Client: How does a small binder grip a helical surface that mixes tyrosines and a leucine with polar and charged side chains? The target is a DUF86 domain-containing protein from Methanofollis.

Target sequence: MHDRERISVILADIDRYCADLKEFQIRSTDDLHDKKTYYAVSMVLFSLLNRVIDLGSEMVMGAALGTPATYRDIFRLLENDGIIDRELNRALSSLVYYRNLLSHEYHTFDESDLMEILTRLPQISYFVQQVRAALR

Starting minibinder, 72 residues: SEQFEKEMEILESLMEKAEGVVLNPEDEIALNPAAYYIGKGKKEELKEFLEKFKEKGNEEIVDIIEKALESM

This is the structural model for those sequences.
């Protein structure tokens, strides 16, 4: 049984973070050389990616698809159930990699890595659409 | 990108070696910075990461990352 109230909160957060990122108007790595912009974008992306994982976790739990051992397992389980296709699973799994890098205190994350995440924002929007379709 | 795909190939190789070894989420997550540093050719950064990870990390995961470092 899906927790629709919690999912609705998560979806609202995703929408808000995506809107915040759009307001930064990041078009290339040049826009990320300013340290304040770099850190603000990084913080919003980290929050966004955590919410994407939270959304996937709620869908796995509500559909009783098993207990994922890893964040990547979440999206594998959703693909196996048919909620997302393989291409979307690959895109979302790549975001897990970046989320794990963003959380790591000893790494040096450069502007090109942030751009890799930003180019995948349409895939996050597509995931949201698939979740809404599955909950109809 | 080509660089992202290179990093993913390295991560998959590390995860295969770690199959059956991971004892907690931090052990598995640690493979992500390792793959990143290897893929970027950042040997000194990998050494620094590994030194801090050794303090609390799974020794078998440490060994996997050490062997990858030696191949750099």

Consultant: It has to cover the greasy parts while giving partners to the polar groups it shields from water. Every structure and binding effect here is computed, with no measurement behind it. Each design is compared with the template, the best binder so far.

Client: Take Ser1Gly with Lys40Arg. Binder Ser1 hydrogen-bonds to target Glu116, and Lys40 forms salt bridges with target Asp110 and Asp113. Stronger binder, weaker binder or no change?

Consultant: Weaker, by prediction. Gly1 only grazes Glu116, and Arg40 keeps just the Asp113 bridge. Either lost polar contact could be responsible.

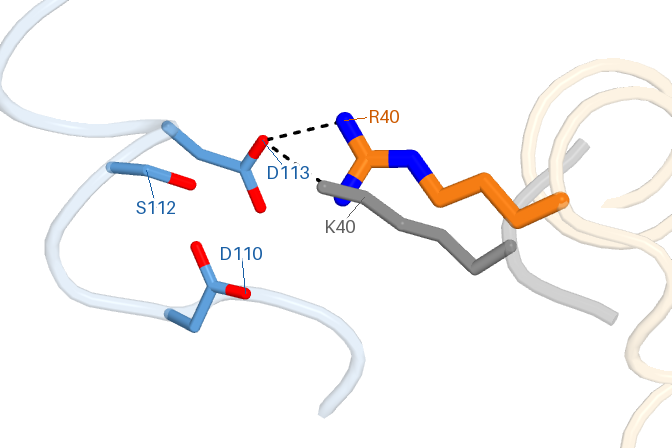
Lys40Arg near target Asp110, Ser112 and Asp113, with the old side chain gray, the new one orange and target residues blue. Each close-up shows one of several predicted models, with close polar atoms joined by dashes; only those that persist from model to model count as bonds in the text.

Client: Is Ser1Met with Pro33Ala worth it? Ser1 has that Glu116 bond, and Pro33 rests against target Leu101 and His104.

Consultant: Probably not; binding is predicted to fall. Both new residues make only faint contact with those partners. Methionine lacks serine's hydroxyl and alanine covers less surface than proline, so either could contribute.

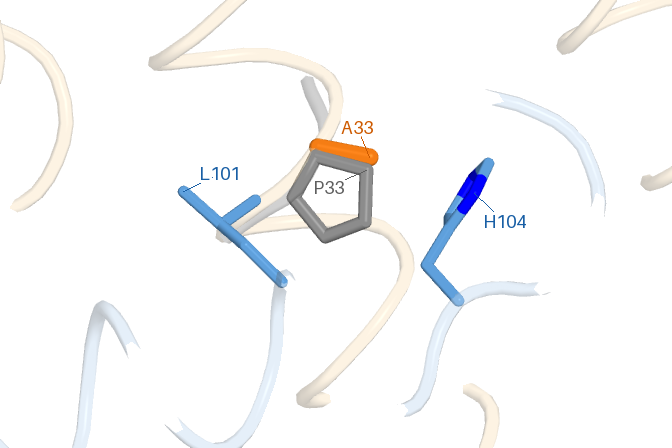
Pro33Ala beside target Leu101 and His104.

Client: What affinity change is expected for Pro33Ile alone, at that same Leu101 and His104 contact?

Consultant: An increase is predicted, and Ile33 joins the template. It leans on His104, though no longer on Leu101, while binder Leu23 reaches target Thr70 and binder Glu28 bonds to the target's Arg72 backbone. A branched hydrophobic side chain may suit the histidine ring, and replacing proline may let the second helix settle differently.

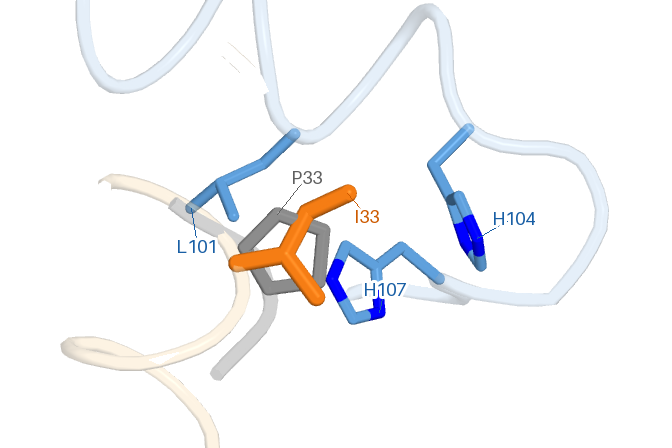
Pro33Ile with target Leu101, His104 and His107.

Client: Ala35, in the second helix, just brushes target Tyr97. How does Ala35Met bind compared with the template?

Consultant: Far more weakly, in the prediction. No reliable binding arrangement emerges, so there are no new contacts to interpret. Perhaps a long side chain has no room here.

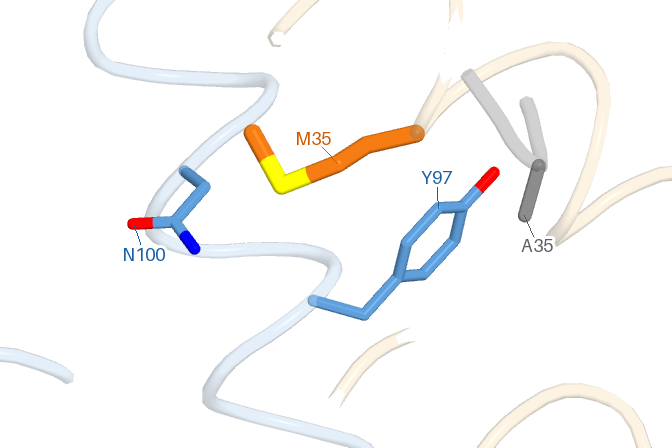
Ala35Met near target Tyr97 and Asn100.

Client: Ile29 lies against target Asn100. True or false: Ile29Ser would outperform the template.

Consultant: False; they are predicted to roughly tie, so Ile29 stays. Serine still touches Asn100. Binder Glu28 and Tyr37 gain hydrogen bonds to target Thr70 and His104 respectively, while binder Leu23 leaves Thr70. Hydrophobic bulk seems dispensable beside this polar partner.

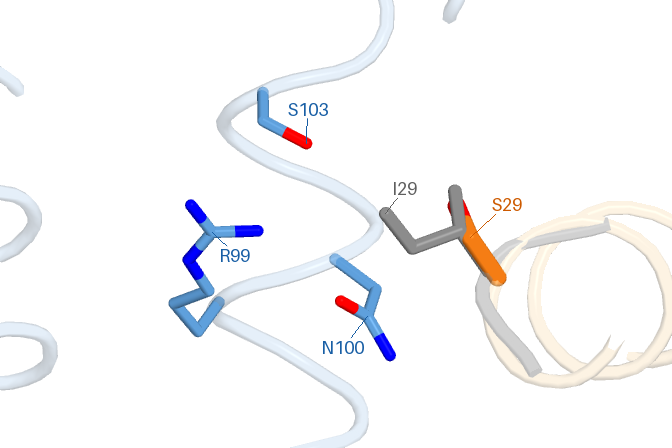
Ile29Ser with target Arg99, Asn100 and Ser103.

Client: Glu28 touches target Thr70 and Tyr71 and hydrogen-bonds to the backbone of Tyr71 and Arg72. Does Glu28Ala strengthen binding, weaken it or leave it alone?

Consultant: It is predicted to weaken it greatly. Alanine keeps only a glancing contact with Thr70, and binder Asn32 slips off target Asn100. Backbone NH groups at the start of a helix welcome a carboxylate, so glutamate probably serves as an anchor that a methyl group cannot replace.

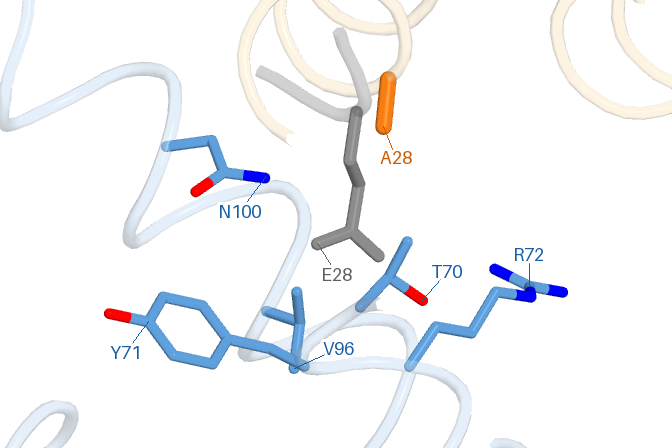
Glu28Ala with target Thr70, Tyr71, Arg72, Val96 and Asn100.

Client: Is Glu7Ile with Tyr36Glu worthwhile? Glu7 touches and hydrogen-bonds to target Tyr97, near the like charge of target Asp113. Tyr36 contacts Tyr97 and target Leu101, and hydrogen-bonds to Asp113.

Consultant: Probably not; predicted binding drops sharply, with no dependable model of the complex. Isoleucine cannot make Glu7's bond, and Glu36 would replace an aromatic ring with a negative charge near Asp113. The pair leaves their shares unresolved.

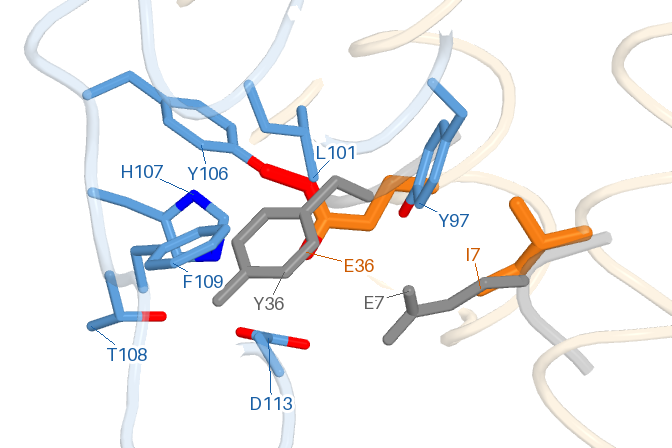
Tyr36Glu and Glu7Ile around target Tyr97, Leu101, Phe109 and Asp113.

Client: What should Met15Tyr with Asn32Ser do to affinity? Met15 has no consistent target contact, and Asn32 sits against target Tyr97 and Asn100.

Consultant: Raise it, according to the prediction, so both enter the template. Tyr15 lies against target Arg72, and Ser32 keeps both neighbors while adding a hydrogen bond to Asn100. Aromatic rings pair well with arginine, and a short hydroxyl side chain may fit neatly by Asn100, but neither mutation can take sole credit.

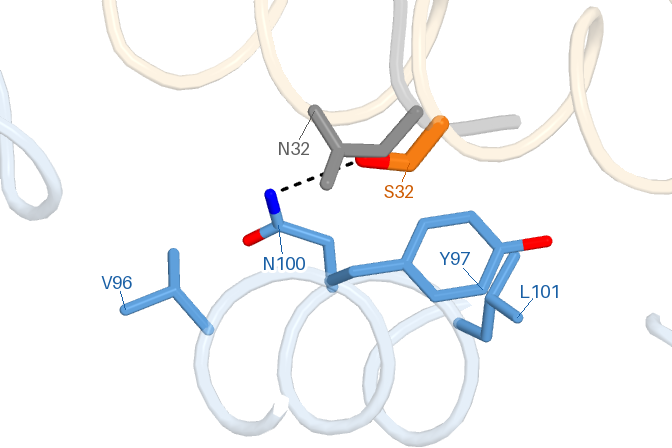
Asn32Ser among target Val96, Tyr97, Asn100 and Leu101.

Client: With Tyr15 resting on target Arg72, how does Tyr15Lys compare with the template?

Consultant: It is modelled as binding more weakly. Lys15 brings a positive charge close to Arg72, and binder Phe4 loses touch with target Glu116. Trading ring contact for repulsion is the likely cost.

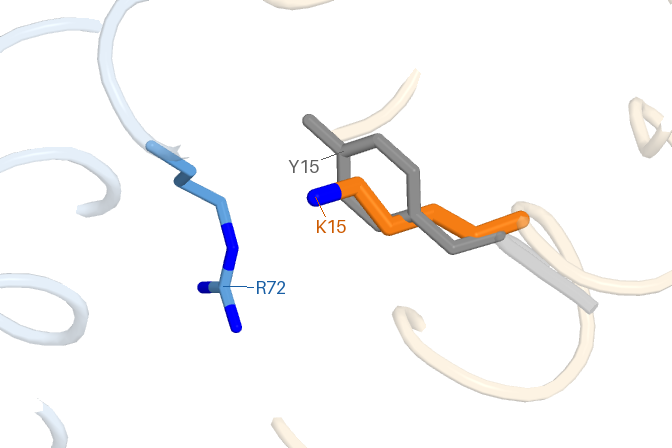
Tyr15Lys beside target Arg72.

Client: Ala35 skims target Tyr97, while Tyr36 contacts target Leu101, Phe109 and Asp113, hydrogen-bonding to the last. Would Ala35Arg with Tyr36Arg beat the template?

Consultant: No, it is predicted to fall far short, with no trustworthy docking. Arginine might crowd position 35 or suit the hydrophobic surroundings of position 36 poorly; this design cannot say which.

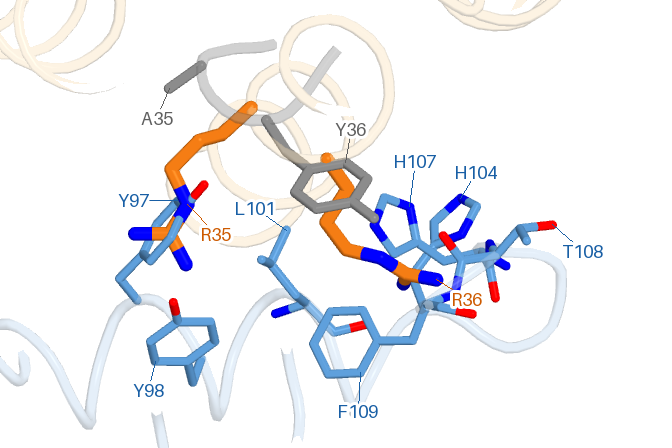
Tyr36Arg and Ala35Arg laid onto the earlier design's pose, near target Tyr97, Leu101, His104 and Phe109.

Client: Now Ile29Ser on the updated template, where Ile29 still meets target Asn100. Stronger, weaker or unchanged?

Consultant: Essentially unchanged in the prediction, and it is not kept. Ser29 holds the Asn100 contact, binder Pro25 meets target Tyr71, and binder Glu28 gains bonds to target Thr70 and the Arg72 backbone. Evidently, added contacts need not bring a computed gain.

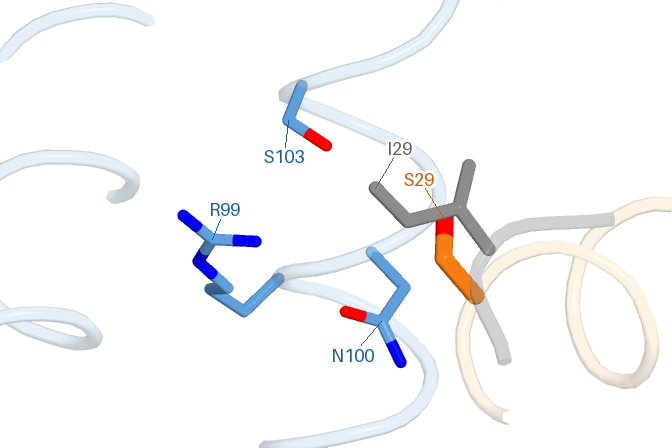
Ile29Ser beside target Arg99, Asn100 and Ser103.

Client: Phe49, in the third helix, touches target His104. Is Phe49Tyr worth making?

Consultant: Not for binding; little change is expected, and Phe49 remains. Tyr49 has no persistent target contact, which suggests that this ring's contact with His104 contributes little.

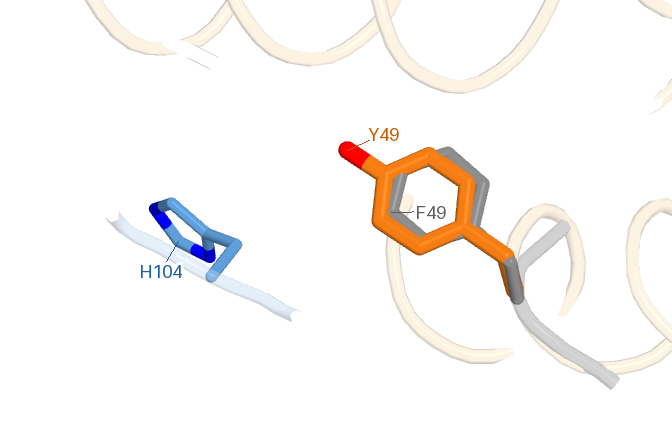
Phe49Tyr near target His104.

Client: Leu11 sits on target Tyr97, and Ile33 on target His104. What affinity change is expected from Leu11Arg with Ile33Ala?

Consultant: A large predicted decrease. Arg11 still touches Tyr97 and bonds to the backbone of target Ser93, but approaches the positive charge of target Arg72. Ala33 loses His104 and hardly reaches target Leu101. Repulsion and lost hydrophobic contact are both plausible causes.

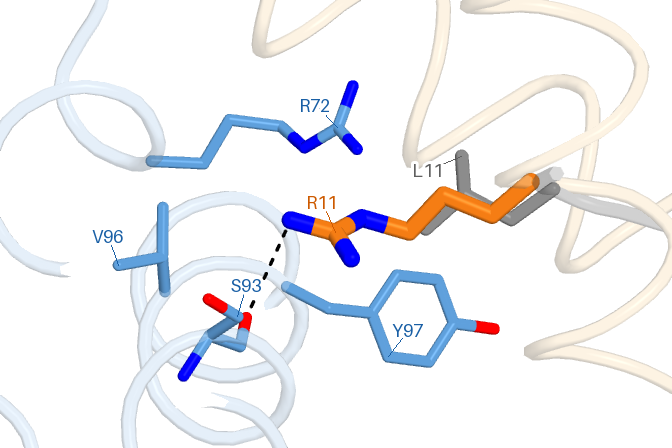
Leu11Arg with target Arg72, Ser93, Val96 and Tyr97.

Client: Pro25, early in the second helix, has no lasting target contact. How does Pro25Ile compare?

Consultant: It is predicted to bind more tightly and becomes the template. Ile25 settles against target Tyr71, and binder Glu28 gains contact with that residue plus bonds to target Thr70 and the Arg72 backbone. Those bonds also appear with Ile29Ser without benefit, so isoleucine covering the tyrosine is the likelier explanation.

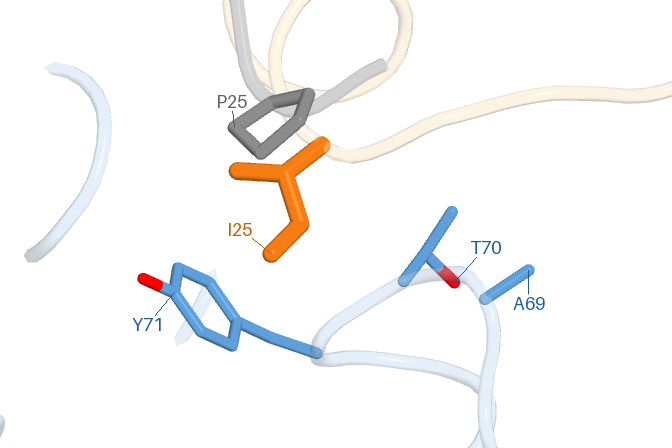
Pro25Ile beside target Ala69, Thr70 and Tyr71.

Client: Glu7 touches and hydrogen-bonds to target Tyr97, close to negatively charged target Asp113. True or false: Glu7Leu would outperform the template.

Consultant: False; it is predicted to do far worse. Leu7 scarcely meets Tyr97, and binder Tyr36 also loses contact with it. The hydrogen bond apparently matters more than any relief from charge repulsion, which fits the earlier design containing Glu7Ile.

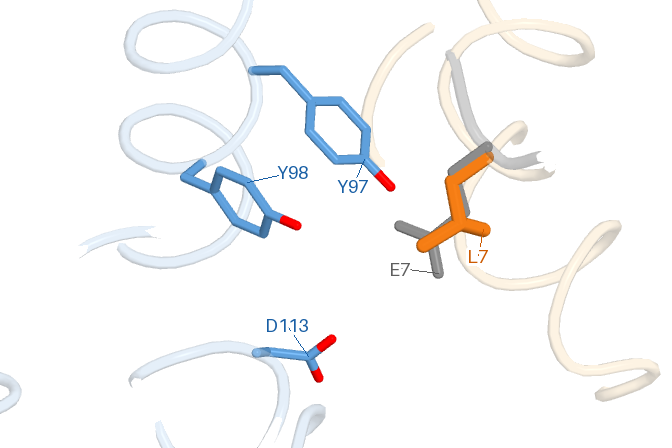
Glu7Leu with target Tyr97, Tyr98 and Asp113.

Client: Where does Ala35Arg alone belong: stronger, weaker or no change? Ala35 still lightly touches target Tyr97.

Consultant: Much weaker, by prediction, with no credible bound arrangement. This mutation is thus damaging even with Tyr36 intact. Since neutral methionine behaves similarly, size looks a better explanation than charge.

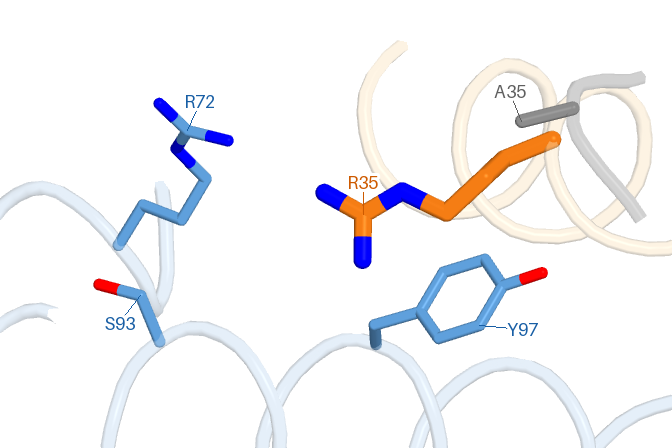
Ala35Arg laid onto the earlier design's pose, near target Arg72, Ser93 and Tyr97.

Client: Is Tyr15Glu worth trying, where the tyrosine lies against target Arg72?

Consultant: Probably not; a loss of binding is predicted. Glu15 touches Arg72 and forms a salt bridge, but binder Glu12 loses its own bridge to that arginine, and binder Glu28 loses its Thr70 bond and its side-on contact with target Tyr71. The new bridge may merely replace an existing one. With lysine also weaker, the ring seems preferable to either charge.

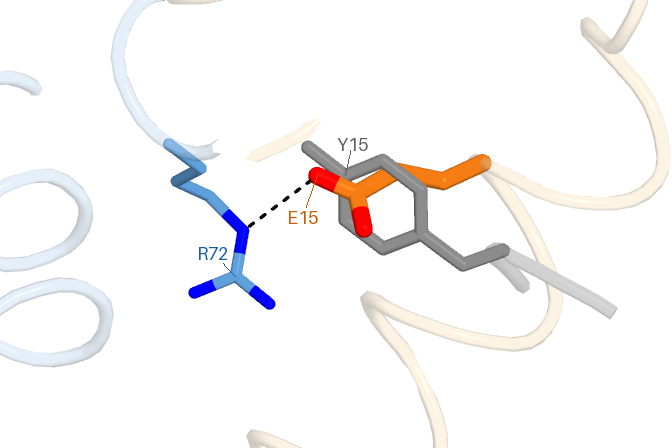
Tyr15Glu beside target Arg72.

Client: Which design comes out best overall?

Consultant: The one carrying Met15Tyr, Pro25Ile, Asn32Ser and Pro33Ile. It is predicted to bind far better than the start, with a confidently modelled interface.

Final sequence: SEQFEKEMEILESLYEKAEGVVLNIEDEIALSIAAYYIGKGKKEELKEFLEKFKEKGNEEIVDIIEKALESM

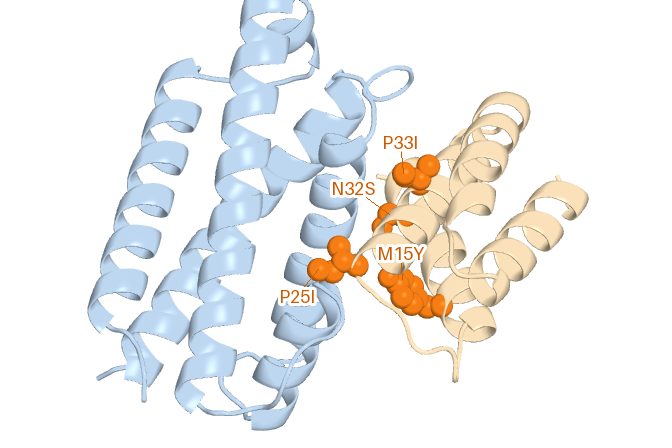
The whole final complex, with the target pale blue, the binder pale orange and side chains that differ from the start as orange spheres.

Client: So what does this target want from a binder?

Consultant: The predictions favor hydrophobic coverage held in place by specific hydrogen bonds. The clearest needs are binder Glu28 at the backbone of target Tyr71 and Arg72, binder Glu7 bonding to target Tyr97, and a small residue at binder position 35. They also favor isoleucine at 25 against target Tyr71, isoleucine at 33 against target His104, and tyrosine at 15 against target Arg72, accompanied by Ser32 bonding to target Asn100.

Binder Phe4, Met8, Leu11 and Tyr36 cover the surface around target Tyr97 and Tyr98, while Ser1 and Lys40 meet target acids, though none is tested alone. Binder position 29 tolerates serine, and 49 tolerates tyrosine. The predictions argue against long side chains at 35, nonpolar replacements for Glu7 or Glu28, added positive charge near target Arg72, and giving up the ring at 15 for a salt bridge.